# Tuning a nanobody against a plant CIAO1 homolog

A tryptophan on a beta strand is the most distinctive residue of this site, which also takes in neighboring strands and a loop rich in proline and alanine. The target is the cytosolic iron-sulfur protein assembly protein CIAO1 homolog from Pentapetalae, possibly just one domain of it, and the binder is a 117-residue nanobody.

Target sequence: MENSDCEAQFAEGNIELKELQTLEGHTDRVWSVAWKPGSAAAPPTLSSCSGDKTIRIWQMNPSTGLFHCKEVLDETHTRTVRSCAWSPNGEFLATASFDATTAIWKQVGDEYEVVTTLEVLCY

Starting nanobody: QLQLVESGGGLVQAGGSLRLSCTASGSAAMMGWFRQGPGKEREFVAVITVAGGNTYYVDSVKGRFTISRDNAKNTLYLQMNSLKSEDTAVYYCAAWLIAGSSLYIYWGKGTRVTVSS

This is the structural model for those sequences.
């Protein structure tokens, strides 16, 4: 799997007051983006979740203000990841999928690990 | 299109203080300050998330600069204390918006800060 291919390509006009970056890497629709709350010790971080069954973790490059993909959270959900939400202190990320589960991820060092998976029963 | 208007720049003696303001024409997910000194590339100064108020600073301004926001007014502030000559720069307000998988970064036109020794 591609670890560095989620870096965004930056295109900037020197006279424009607006810059566009596409968060490249997902191979299907991005359904949700969520800002990580919490630590002032690291640059701003966000998560994206997608029909490609993955979540991507993005962090701001302070030199440019652009975001680069730090990690791909895969091999957990078997269907579209429809939403993602961070715990208030940023310690946990919840990812809800059409596979009828919600995975709870915890940051351990620079990586995210699934600590539990919750079954969701819809009637 | 989001518009950003900076104010509060000026001439100040080393050791002095200034407060910069940036008013946004609409909502943003995150706002921040960059600066460009004479003959230098634009560099990051500080950011704050609108939700949660999380801040992050470049090391050279930690303890001297404080970023803050009035969410009701869509106004960003930078309190600059203990100013040094190397803080001389044009200060640019920046705002980040996300729509789908697209990230938009909006820039103000800048406000000039000159620190005399």
């Amino acid at each position: 799997m591609e670890n560095s291919d989620c870096e965004a390509q930056f295109a900037e006009g020197n006279i424009e007051l607006k810059e566009l970056q596409t968060l490249e890497g997902h191979t299907d629709r991005v359904w949700s983006v969520a800002w990580k709350p919490g630590s002032a010790a690291a640059p701003p971080t966000l998560s994206s979740c997608s029909g490609d069954k993955t979540i991507r973790i993005w962090q701001m490059n302070p030199s440019t203000g652009l975001f680069h993909c730090k990690e791909v959270l895969d091999e957990t959900h078997t269907r579209t990841v429809r939403s993602c939400a961070w715990s208030p202190n940023g310690e946990f990320l919840a990812t809800a999928s059409f596979d009828a589960t919600t995975a709870i991820w915890k940051q351990v060092g620079d990586e995210y690990e699934v600590v539990t998976t919750l079954e969701v029963l819809c009637y | 299109q989001l518009q950003l208007v900076e104010s509060g720049g000026g001439l100040v003696q080393a050791g002095g203080s200034l407060r910069l303001s940036c008013t946004a024409s609409g909502s943003a997910a995150m706002m921040g300050w960059f600066r460009q000194g004479p003959g230098k590339e634009r560099e990051f100064v500080a950011v704050i998330t609108v939700a949660g108020g999380n801040t992050y600073y470049v090391d050279s301004v930690k303890g001297r600069f404080t970023i803050s926001r009035d969410n009701a007014k869509n106004t960003l502030y930078l309190q600059m204390n203990s100013l040094k000559s190397e803080d001389t720069a044009v200060y640019y307000c920046a705002a980040w918006l996300i729509a789908g998988s697209s990230l938009y970064i909006y820039w103000g036109k800048g406000t000039r800060v000159t620190v005399s020794s």

All structures and binding outcomes here are computed, not measured. Numbering runs sequentially along each chain rather than by an antibody scheme. Each round changes the working design, meaning the best nanobody so far, and is compared with it.

## CDR3 along the target strand

Binder residues 101, 103, 105 and 107 start out making backbone hydrogen bonds with target L23, Q21, E19 and L17, respectively. Round 1 tries Y106->D, replacing a tyrosine that rests against target K18. The change is expected to leave affinity intact and is not kept. The aspartate only grazes target L17 and K18. Elsewhere, binder R42 gains a salt bridge to target E19 while binder I105 loses target L66, so gains and losses may cancel.

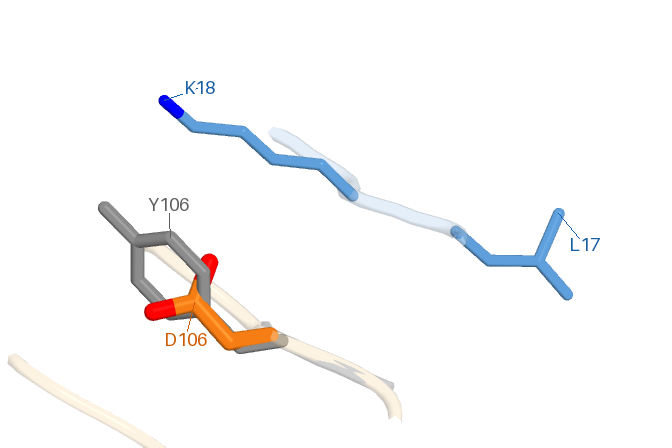
Y106->D beside target L17 and K18, with the old side chain gray, the new one orange and target residues blue. Here and below, any dashes link polar atoms that lie close in one sampled model; the text counts only contacts that most of the models share.

Round 2 makes S102->A, where the serine only brushes target L20, Q21 and T22. The predicted consequence is preserved binding, and the serine stays. Alanine is similarly peripheral, which suggests the hydroxyl contributes little.

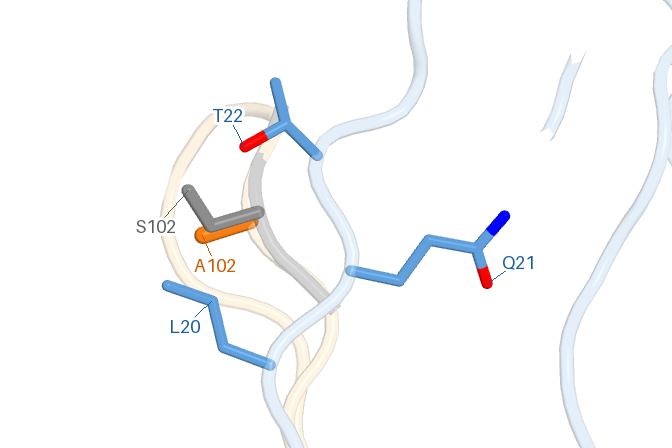
S102->A near target L20, Q21 and T22.

Round 3 tests G100->S at a glycine on the fringe of target V30 and V33. The mutation spares modelled affinity and is not adopted. Serine scarcely reaches target V33, probably too little contact to matter.

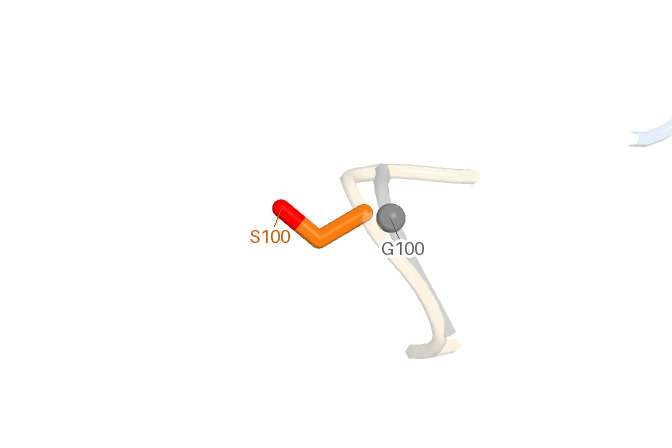
G100->S, with no target residue near enough to draw.

Round 4 brings L103->H. The leucine lies against target Q21 and F67. The change is predicted to leave a poorer binder than the working design and is dropped. Histidine keeps the backbone bond and the target F67 contact, but leans on target L23 in place of Q21. A polar ring likely suits these greasy neighbors less well.

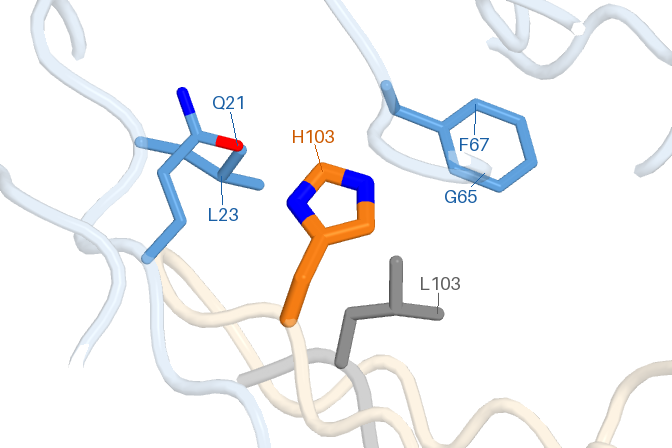
L103->H among target Q21, L23, G65 and F67.

## CDR2 and the alanine-rich loop

Round 5 tries T55->F, where threonine hardly meets target A40. Affinity is expected to hold steady, so the threonine stays. The phenyl ring does settle on target A40, but one small loop residue presumably offers little surface to bury.

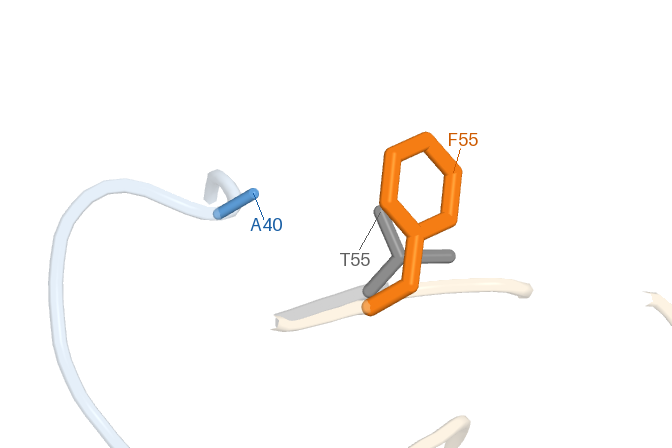
T55->F next to target A40.

## The paired strands and the CDR2 edge

Round 6 makes I105->Y. Besides its backbone bond to target E19, the isoleucine sits against target G65 and L66. The computed consequence is weakened binding, and the change is discarded. Tyrosine keeps those contacts and adds hydrogen bonds to target Q21 and the backbone of G65 and F67, but binder W107 loses its bonds to target L17 and E19. The larger ring may gain its bonds at the expense of the pairing next door.

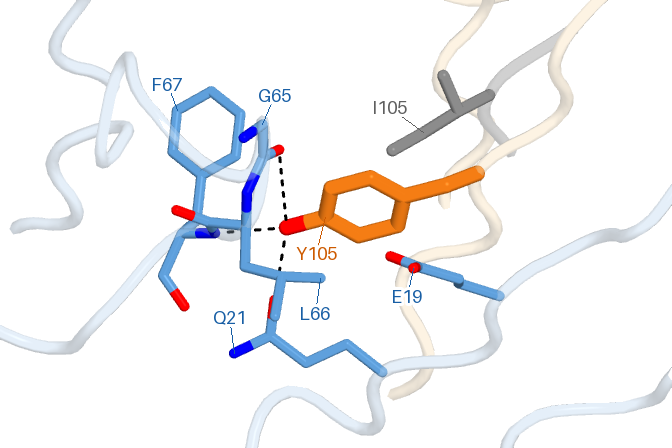
I105->Y with target E19, Q21, G65, L66 and F67.

Round 7 combines I105->H/Y106->I, replacing that isoleucine and the tyrosine on target K18. The pair compromises predicted affinity and is set aside. H105 only skims target K18, I106 has no lasting contact, and the nanobody shifts, pulling binder W107 off target L17. Disrupted strand pairing is a plausible cause, though neither change can be blamed alone.

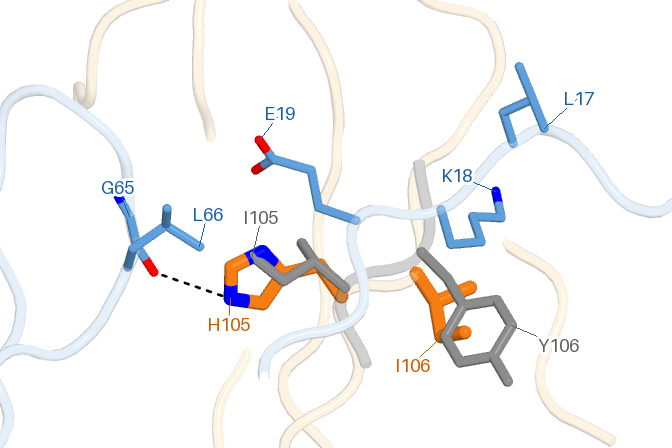
I105->H/Y106->I with target L17, K18, E19, G65 and L66.

Round 8 tests N54->S/S102->K. The asparagine touches target P37 and bonds to the backbone of G38, while S102 is peripheral. Predicted binding is about level with the working design, which stands. S54 rests on target G38 and K102 forms a salt bridge with target E19, but the pose moves and binder W96 loses target M60 and G65. Those losses may offset the new charge pair.

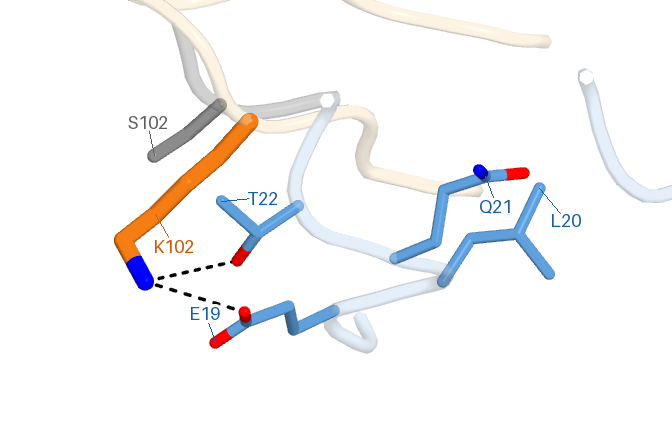
S102->K near target E19, L20, Q21 and T22.

Round 9 tries S101->I, at a serine that pairs with the backbone of target L23 and touches V30. The change is expected to raise affinity and joins the working design. Isoleucine keeps both contacts and adds target T22, likely because a branched hydrocarbon covers surface that serine cannot reach.

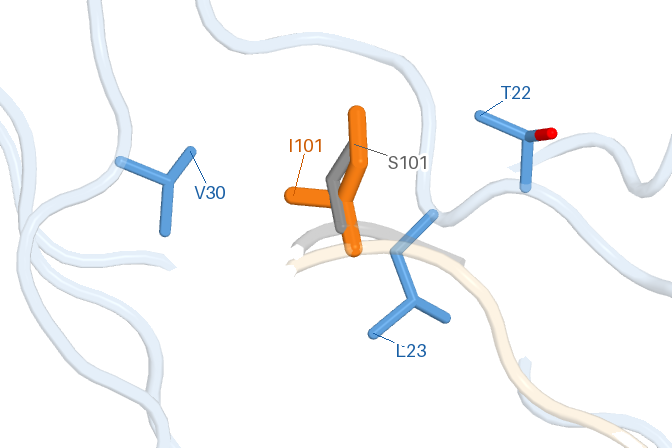
S101->I with target T22, L23 and V30.

Round 10 makes I105->N, replacing the isoleucine on target G65 and L66. Weakened binding is the predicted result, so isoleucine remains. The backbone bond slips from target E19 to K18, the asparagine lies against target L20, and binder W96 loses target M60 as the pose shifts. A nonpolar side chain here may help hold the strands in register.

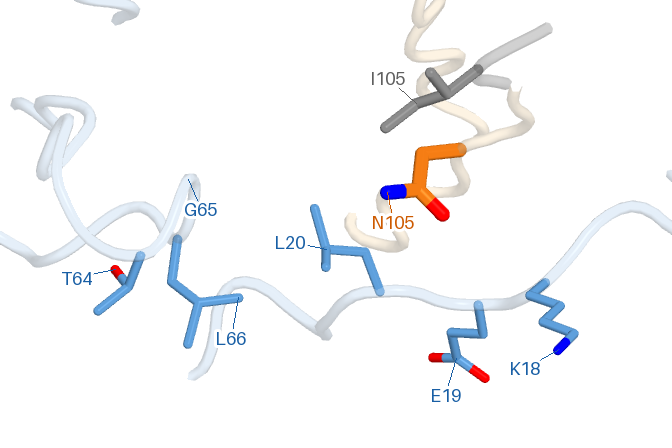
I105->N with target K18, E19, L20, T64, G65 and L66.

Round 11 pairs N54->S/I105->L. The asparagine now touches and bonds to target G38, and the isoleucine still meets target E19, G65 and L66. The double mutation boosts modelled affinity, and both changes carry forward. S54 preserves the contacts with target G38, and L105 keeps the backbone bond to target E19 and the packing on G65. Leucine fits an apparent preference for aliphatic side chains, but the contacts do not explain the gain, and neither change can take sole credit.

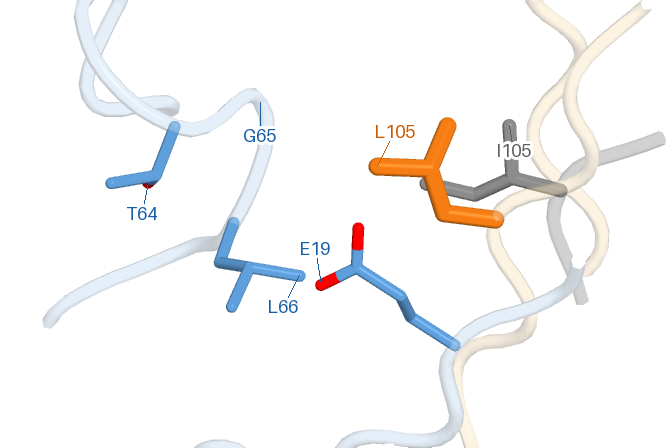
I105->L with target E19, T64, G65 and L66.

## Around target W35 and M60

Round 12 tests A29->D, where alanine sits on target W35. This is predicted to give a better binder than the working design, and it is kept. Aspartate still lies against the tryptophan, while binder R42 picks up target F10 and binder M30 loses target F67. No salt bridge or hydrogen bond appears, so the reason is unclear.

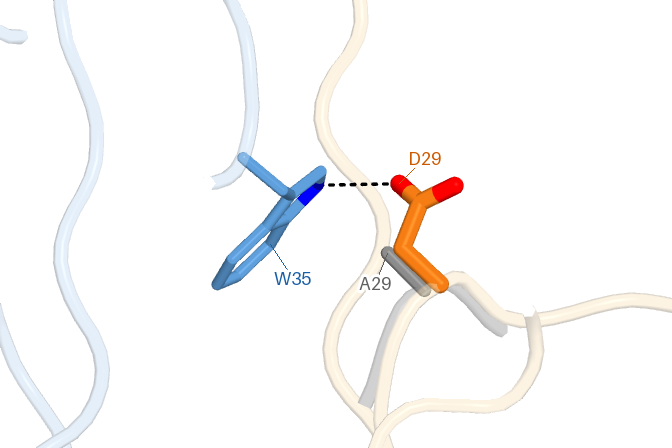
A29->D against target W35.

Round 13 tries G52->F/I98->L. The glycine has no stable partner, and the isoleucine touches target V33 and W35. Together the changes are expected to leave affinity intact, and neither is kept. F52 reaches target W35 and P37, and L98 holds the isoleucine's contacts. Binder L103 and L105 lose packing on target Q21 and L66, respectively, which may cancel any benefit.

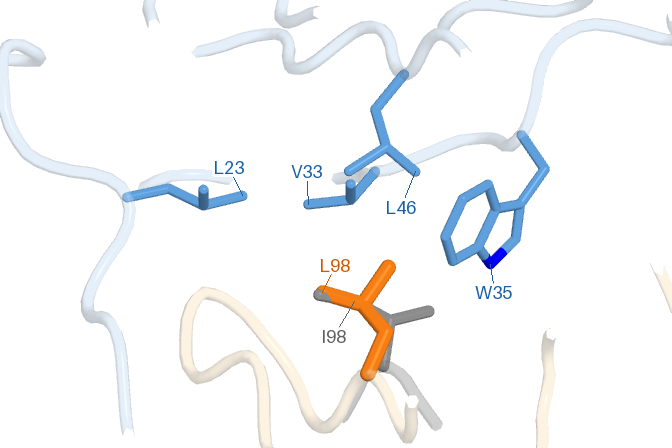
I98->L among target L23, V33, W35 and L46.

Round 14 makes I101->S, removing the isoleucine that spans target T22 and V30. The computed consequence is weakened binding, so I101 stays. Serine retains the backbone bond and target V30 but gives up T22, supporting the idea that the extra side-chain reach matters.

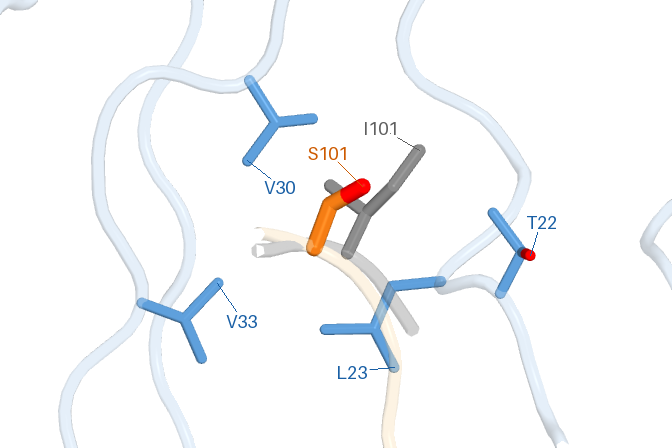
I101->S with target T22, L23, V30 and V33.

Round 15 tests I98->L alone, at the contact with target V33 and W35. The mutation spares predicted affinity and is not adopted. Leucine touches the same residues, so this spot seems to accept either branching pattern.

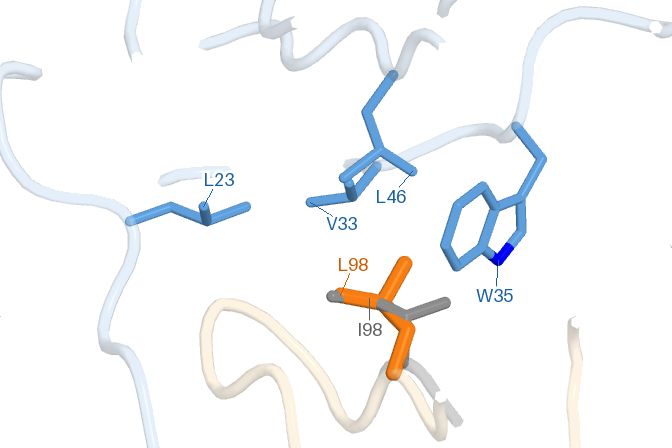
I98->L beside target L23, V33, W35 and L46.

Round 16 combines Y56->I/W96->H. The tyrosine lies along target A41, A42 and P43, while the tryptophan touches target W35 and M60 and bonds to the backbone of G65. The pair is predicted to leave a far poorer binder and is rejected. I56 moves to target P44, M60 and P62, H96 only grazes target L20, and the shifted pose costs binder S54 its bond to target G38. One or both large rings probably help seat the nanobody, but their effects cannot be separated.

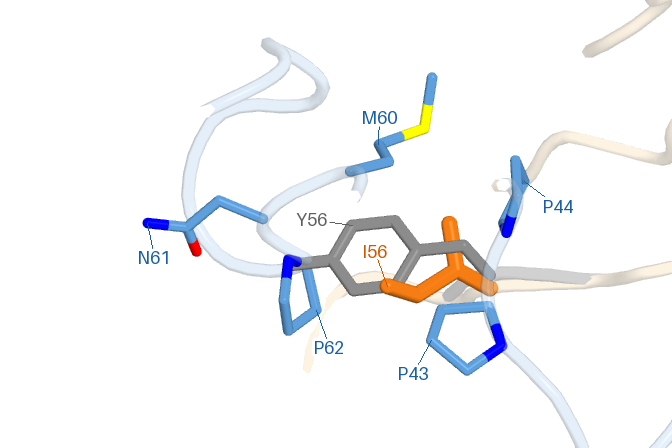
Y56->I, with the old binder laid onto the new pose, near target P43, P44, M60, N61 and P62.

## What this target wants

The best design carries A29->D/N54->S/S101->I/I105->L. It is predicted to bind far better than the starting nanobody, and its interface is modelled with confidence.

Final nanobody: QLQLVESGGGLVQAGGSLRLSCTASGSADMMGWFRQGPGKEREFVAVITVAGGSTYYVDSVKGRFTISRDNAKNTLYLQMNSLKSEDTAVYYCAAWLIAGISLYLYWGKGTRVTVSS

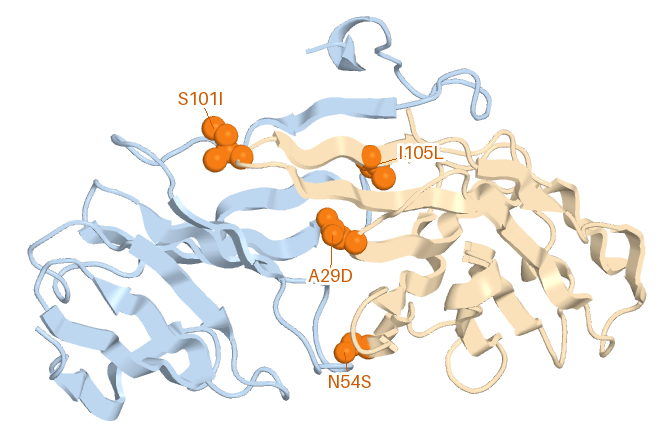
The whole final complex, with the target pale blue, the binder pale orange and side chains that differ from the start as orange spheres.

The predictions favor a binder strand whose positions 101, 103, 105 and 107 pair with the backbone of target L23, Q21, E19 and L17. The first three do best with medium aliphatic side chains: isoleucine at 101 over target T22 and V30, leucine at 103 against target F67, and leucine at 105 beside target G65.

Around target W35 and M60, they favor keeping binder W96, with isoleucine or leucine at 98 and, for unclear reasons, aspartate at 29. Binder Y56 and S54 hold the loop from target G38 to P43, although serine's advantage appears only together with binder L105.

The models argue against histidine at binder 103, polar or aromatic replacements at 105, serine at 101, and shrinking Y56 and W96 together. Changes tried at the peripheral binder positions 52, 55, 100, 102 and 106 bring no predicted gain, even when they add a contact.